# Editing a minibinder against the universal stress protein UspA

The surface this minibinder covers on UspA, a universal stress protein from Xanthomonadaceae, runs along the target's last β-strand. On one side lie a helix and the start of the chain, and on the other a stretch rich in arginine and leucine.

Target sequence: MYRNILVATDGSELAARGVEHAATLAAGLGASLTIVTVSEPWNTALTDPSGLVGFDEFLKDYRAAAQTRADEVLAAARQAAARHGVDATTLFVAEQPPADAILETAAARGTDVVVMASHGRRGLGRLLLGSQTQAVVARSELPVLIVR

Starting binder, 70 residues: MNSEDYVMIAIADPEYWDSLSDEELQAVIEDPDAHYTEEMEPAEVPLLFFRDVPDPVESLRNVLRAYVNQ

The binder's second strand pairs with the target's strand at V144 and I146, while its final helix lies across target H21, T24 and L25. All structures and effects here come from computational prediction, and real binding may differ. Every edit is made in the binder, and each trial is compared with the parent sequence, meaning the best design up to that point.

## Trial 1: A66S and Q70M

In the binder's final helix, A66 rests against target L25 and L29, and just past that helix Q70 touches target T24. Changing them to serine and methionine is predicted to be harmless, without a gain that would replace the parent sequence.

S66 keeps only target L29, while M70 reaches both T24 and L25. Binder M8 also loses target L127. These small gains and losses may cancel.

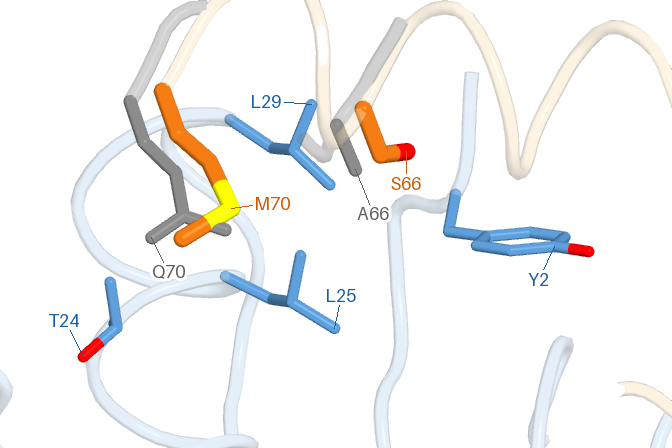
A66S and Q70M near target Y2, T24, L25 and L29, with old side chains in gray, new ones in orange and target residues in blue. Here and below, any dashes link polar atoms that lie close in one sampled model; the discussion ignores those that don't recur across predictions.

## Trial 2: Y36I and R51Y

Y36 is a loop residue with no lasting target contact. R51, just after the pairing strand, hydrogen-bonds to the backbone of target A138. With both edits, computed binding goes down, and the pair is dropped.

I36 stays off the target, and Y51 leans on A138 without the hydrogen bond. Binder E41 also switches its salt bridge from target R148 to R122. Arginine suits the exposed carbonyls at a helix end, so its loss is a plausible cause, though neither edit is tested alone.

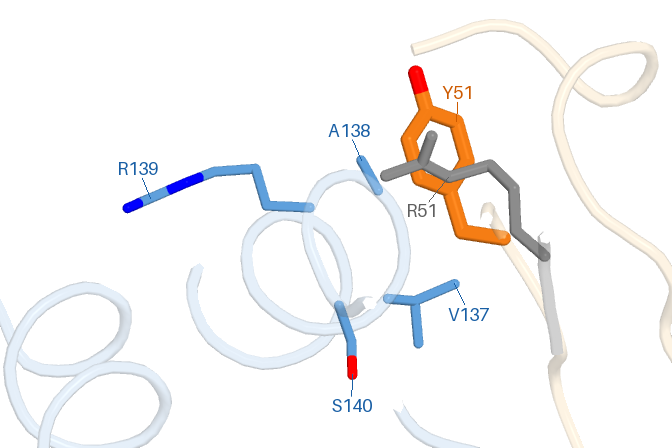
R51Y beside target V137, A138, R139 and S140.

## Trial 3: V45T

V45, in the loop leading into the pairing strand, hydrogen-bonds through its backbone to target R148. Threonine here is predicted to be tolerated, and the parent sequence stands.

T45 makes the same bond. Because the main chain supplies it, a similarly shaped side chain probably has little to disturb.

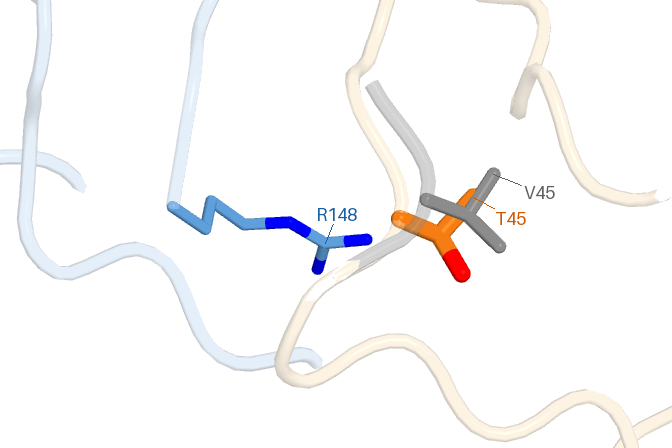
V45T next to target R148.

## Trial 4: V45I and N62S

V45, with its backbone bond to target R148, now becomes isoleucine. N62, which lies in the final helix against target M1 and Y2, becomes serine. Computed binding holds about level, so neither edit is kept.

I45 preserves the bond, and the shorter S62 touches only target Y2. The contact with target M1 appears dispensable here.

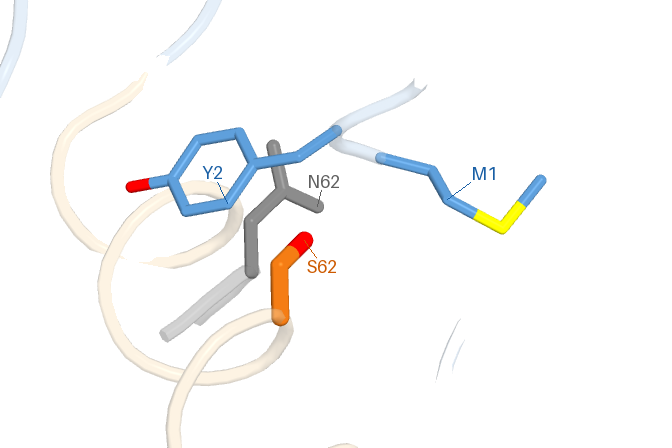
N62S near target M1 and Y2.

## Trial 5: F49Q and F50Y

Both phenylalanines belong to the pairing strand. F49 nestles among target L127, V137 and I146 and shares a backbone hydrogen bond with V144, while F50 covers target P143. The two edits are predicted to destabilize the complex severely and are discarded.

The variant cannot be placed on the target with confidence, so its contacts are unknown. Putting polar glutamine into a hydrophobic patch is a likely problem, but the added hydroxyl at position 50 could contribute.

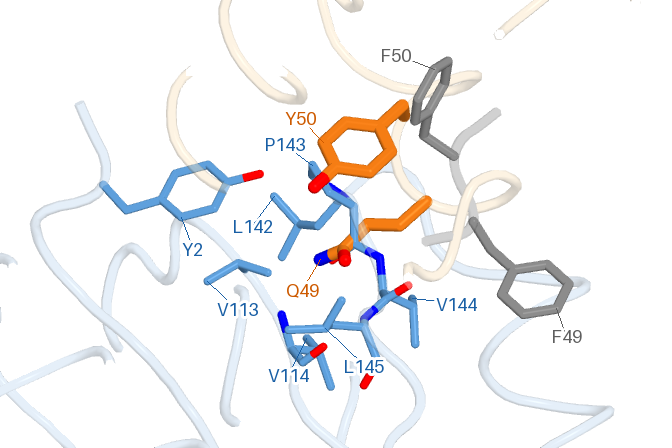
F49Q and F50Y laid onto the earlier design's pose, near target Y2, V113, V114 and L142 to L145.

## Trial 6: E38D and V63I

E38, in a short binder helix, touches target G123 and hydrogen-bonds to the backbone of L124. V63, in the final helix, only grazes target Y2 and L145. The predicted effect of the pair is neutral, leaving the parent sequence in place.

The shorter D38 loses its hold on the target, while I63 settles against target Y2. Either both changes matter little or one offsets the other.

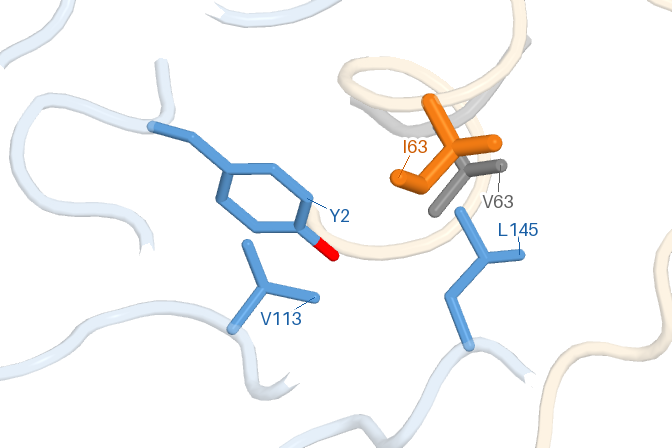
V63I among target Y2, V113 and L145.

## Trial 7: F49K

This time F49 changes alone, replacing the ring that sits among target L127, V137 and I146 with lysine. The edit is predicted to be harmful and is not retained.

K49 keeps the strand pairing, touches target V137 and V144, and hydrogen-bonds to the backbone of V137 and S140. However, it leaves target L127 and I146, and binder R51 loses its bond to target A138. New polar bonds apparently cannot repay the lost hydrophobic packing, which also fits the result with glutamine.

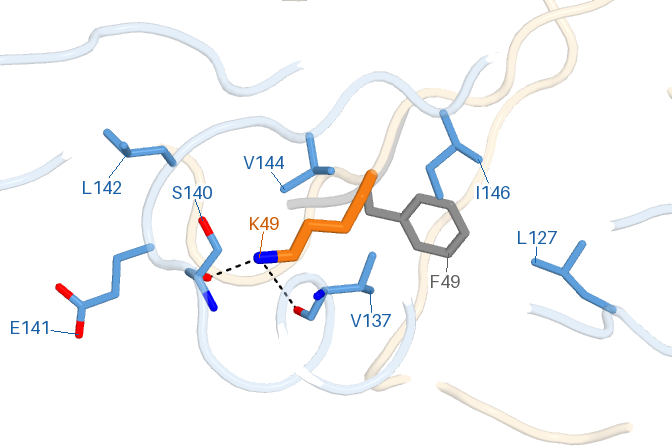
F49K amid target L127, V137, S140, E141, L142, V144 and I146.

## Trial 8: E41L and L48Q

E41, in the short helix, forms a salt bridge with target R148. L48, in the pairing strand, lies against target L145. Computed binding falls steeply when they become leucine and glutamine, so the parent sequence remains.

No reliable bound arrangement emerges. Leucine cannot pair with arginine's charge, and glutamine is a poor partner for a hydrophobic side chain, so either edit could be responsible.

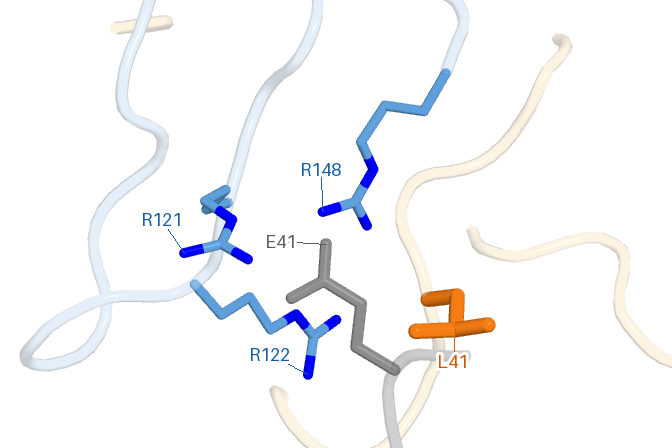
E41L near target R121, R122 and R148.

## Trial 9: Q70L

Q70, the binder's last residue, touches target T24. Leucine in its place is predicted to be harmless, but is not adopted.

Like methionine earlier, L70 reaches target L25 as well as T24. Contact with target P143 is gained by binder L48 and lost by binder V53. The extra hydrophobic contact seems to bring little in this setting.

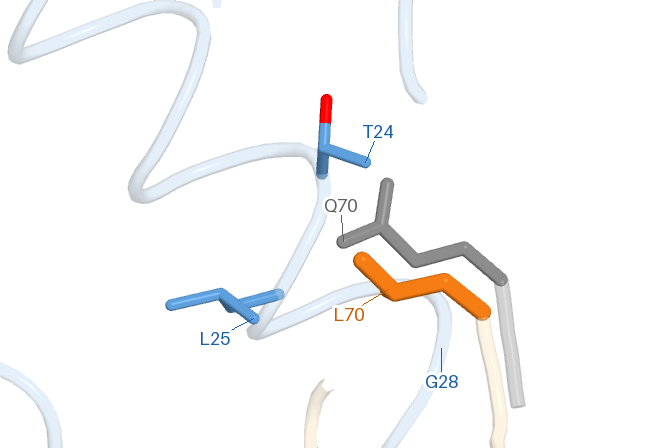
Q70L beside target T24, L25 and G28.

## Trial 10: A66G

A66 points its methyl group at target L25 and L29, and glycine removes that group. Computed binding goes up sharply, and A66G enters the parent sequence.

G66 only brushes target T24, L25, G28 and L29. The gains appear elsewhere: binder M1 meets target V137, binder P46 meets target H21, and binder N62 hydrogen-bonds to the backbone of target Y2. Glycine usually costs helix stability, but here it may let the two helices fit together more comfortably. Serine, being no smaller than alanine, would not offer that relief.

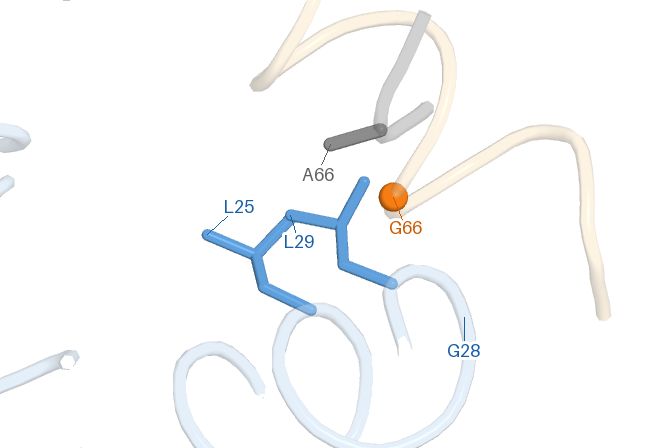
A66G facing target L25, G28 and L29.

## Trial 11: Y36A and N62A

Y36 now skims target R122, while N62 touches target M1 and Y2 and bonds to the latter's backbone. Alanine at both positions is predicted to be tolerated, and the parent sequence is unchanged.

A36 has no lasting contact, and A62 keeps both neighbors without the hydrogen bond. Binder R65 picks up target M1, while binder M1 leaves target V137. The bond from N62 thus seems unlikely to explain the benefit of A66G by itself.

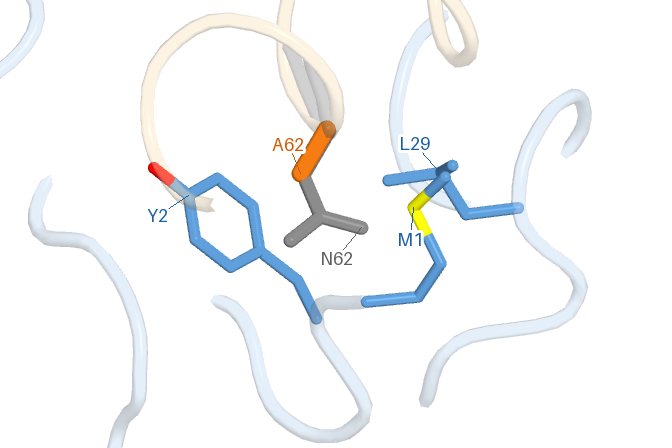
N62A near target M1, Y2 and L29.

## Trial 12: E15A and P42E

E15, in the first helix, has no steady contact with the target, and P42, in the short helix, lightly touches target R148. Together the edits are predicted to be advantageous, and both are carried forward.

Neither new residue holds the target. Instead, binder E41 gains contact with target R121 and a hydrogen bond to the backbone of R122, which binder Y36 now also touches. Binder A43 and N62 lose hydrogen bonds, and binder P46 leaves target H21. Replacing proline may let the helix adjust toward the arginines, and the added negative charge may suit them, but a role for E15A cannot be excluded.

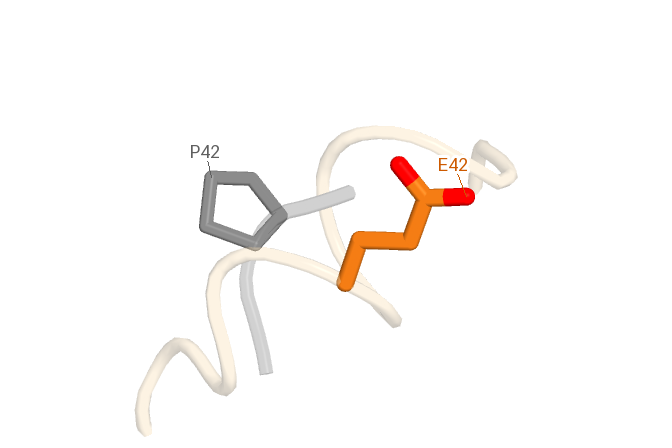
P42E, with no target residue close enough to be drawn.

## Trial 13: W17Y and F50L

W17 sits in the first helix without a lasting target contact, and F50 covers target P143. This pair is predicted to stabilize the complex and joins the parent sequence.

Y17 stays off the target, L50 still covers P143, and binder N62 regains its bond to the backbone of target Y2. Position 50 evidently does not need an aromatic ring, but the contacts do not explain the gain or show which edit supplies it.

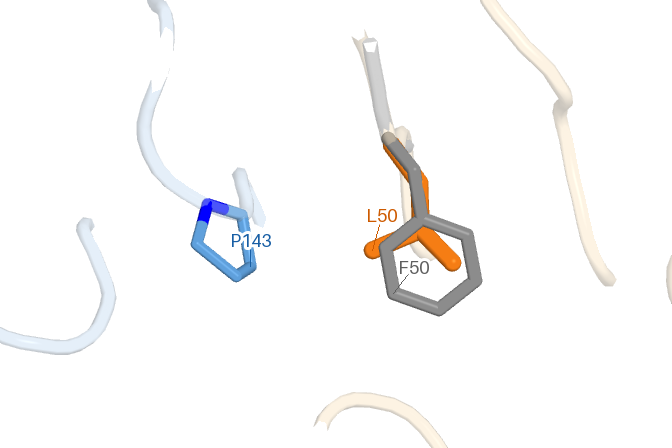
F50L against target P143.

## Trial 14: I11N and E41A

I11, a loop residue, is at the edge of contact with target L145. E41 forms its salt bridge with target R148 while lying against R122 and bonding to its backbone. The combination is predicted to be very damaging and is set aside.

A41 loses all these contacts, and N11 merely grazes target H21. Several other contacts shift, including the loss of binder M8 from target R122. Both variants that remove E41 fare badly, suggesting that its charge matters, although each carries a second edit that replaces a hydrophobic residue with a polar one.

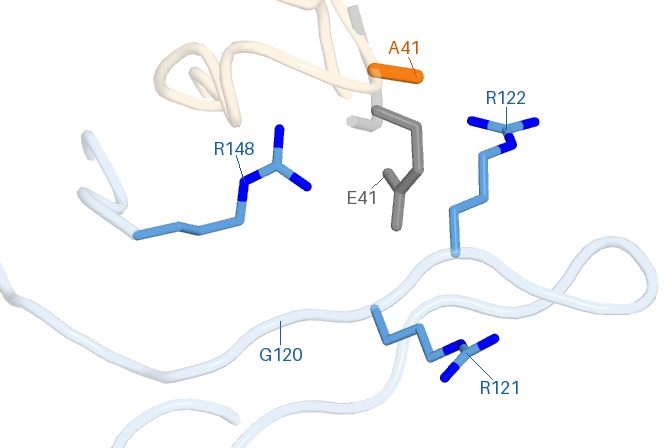
E41A near target G120, R121, R122 and R148.

## Trial 15: D33E and L47Q

D33, in a loop, makes a salt bridge with target R122. L47 contacts target L127 and R148 and pairs its backbone with I146. Computed binding barely moves with these edits, and they are not kept.

E33 loses the salt bridge. Q47 retains the strand pairing and the R148 contact, but both it and binder M8 lose target L127, and binder V45 loses its bond to R148. The preserved pairing may be why position 47 accepts a polar side chain.

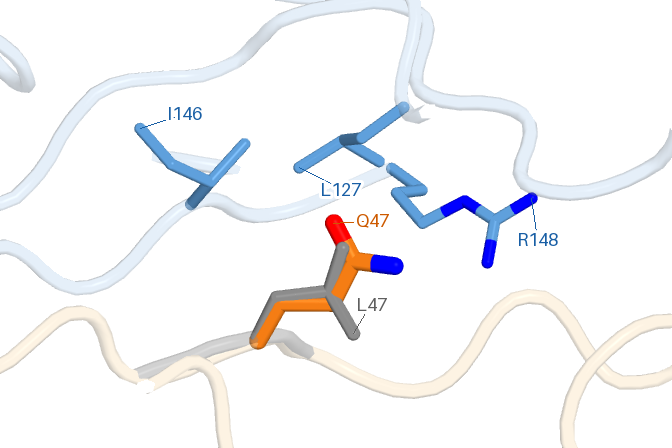
L47Q beside target L127, I146 and R148.

## Trial 16: S3E and N62S

S3, near the binder's N-terminus, makes no steady target contact. N62 touches target M1 and Y2, with a hydrogen bond to Y2's backbone. The edits are predicted to be harmless, and the parent sequence stays as it is.

E3 remains free of the target. S62 reproduces the asparagine's contacts, bond included, while binder R61 and R65 reach target M1. Position 62 again appears forgiving of smaller side chains.

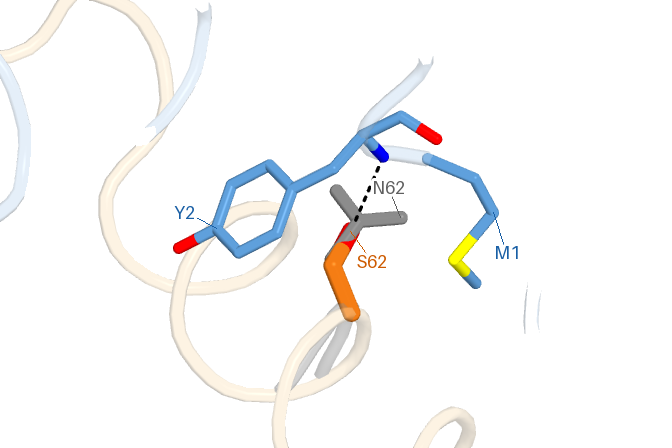
N62S alongside target M1 and Y2.

## Trial 17: G66Y and Y67I

G66 lies lightly against the target's helix. Its neighbor Y67 hydrogen-bonds to target H21 and contacts H21, T24 and L25. With tyrosine at 66 and isoleucine at 67, computed binding goes down a long way, and the pair is rejected.

Y66 touches target R3, L25 and L29, but I67 only skims L25, and binder N62 and V63 lose interactions with target Y2. A bulky ring may wedge the helices apart, and isoleucine cannot replace the bond to H21. The two effects cannot be separated here.

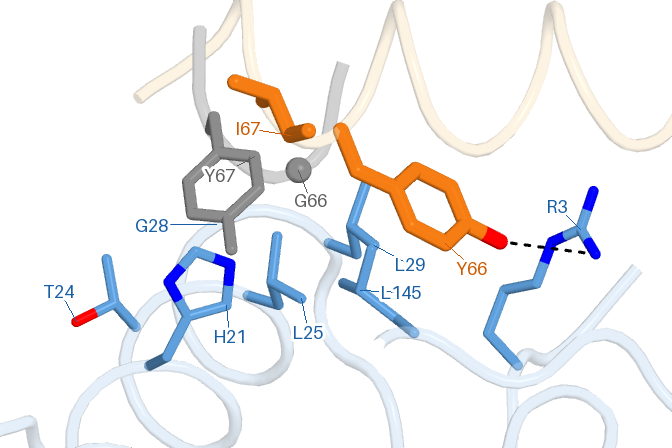
G66Y and Y67I near target R3, H21, T24, L25, G28, L29 and L145.

## Trial 18: Q70L

Q70, still against target T24, becomes leucine again, now in a parent sequence carrying the accepted edits. This time the change is predicted to be strongly harmful, so glutamine stays.

L70 touches target T24 without reaching L25. Binder Y67 loses T24, binder M8 loses target R122, and binder N62 moves its hydrogen bond from target Y2 to M1. The fit established since trial 9 may be less accommodating of leucine, though these shifts do not fully explain so large a drop.

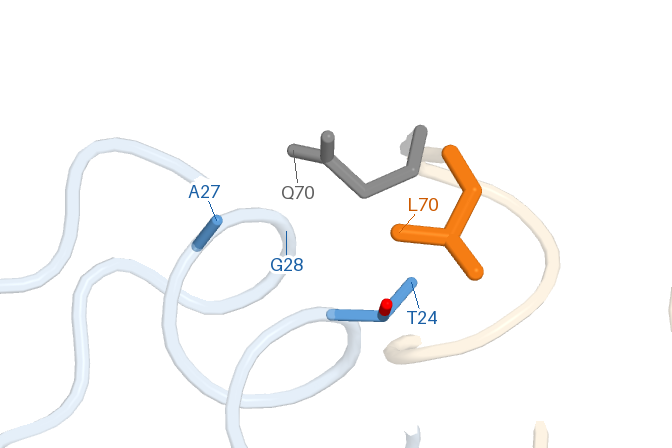
Q70L near target T24, A27 and G28.

## What this target wants from a binder

The best design comes from trial 13 and carries E15A, W17Y, P42E, F50L and A66G. Its predicted binding is much stronger than the starting binder's, and its interface is modelled with confidence.

Final sequence: MNSEDYVMIAIADPAYYDSLSDEELQAVIEDPDAHYTEEMEEAEVPLLFLRDVPDPVESLRNVLRGYVNQ

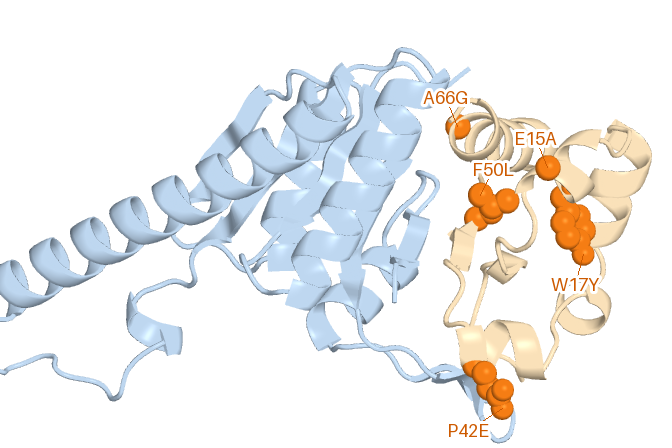
The final complex, with the target in pale blue, the binder in pale orange and side chains that differ from the start as orange spheres.

The predictions favor a binder strand that pairs through positions 47 and 49 with target I146 and V144. Position 49 is best served by a large hydrophobic side chain, such as phenylalanine, among target L127, V137 and I146. Leucines at 48 and 50 cover target L145 and P143.

Around that strand, the favored binder has glutamate at 41 for target R122 and R148, arginine at 51 for the backbone around target A138, and tyrosine at 67 for target H21. Support for these three, and for L48, comes from paired edits and is less certain. Glycine at 66, facing the target's helix, is the only gain traced to a single edit. Binder positions 45 and 62 accept the modest changes tried, and 47 tolerates glutamine.

The predictions argue against polar or charged side chains at binder position 49, probably against bulk at 66 or losing the acid at 41, and against leucine at 70 in the final design. That edit is neutral in the starting binder, so a tolerated change needs checking again once the parent sequence has changed.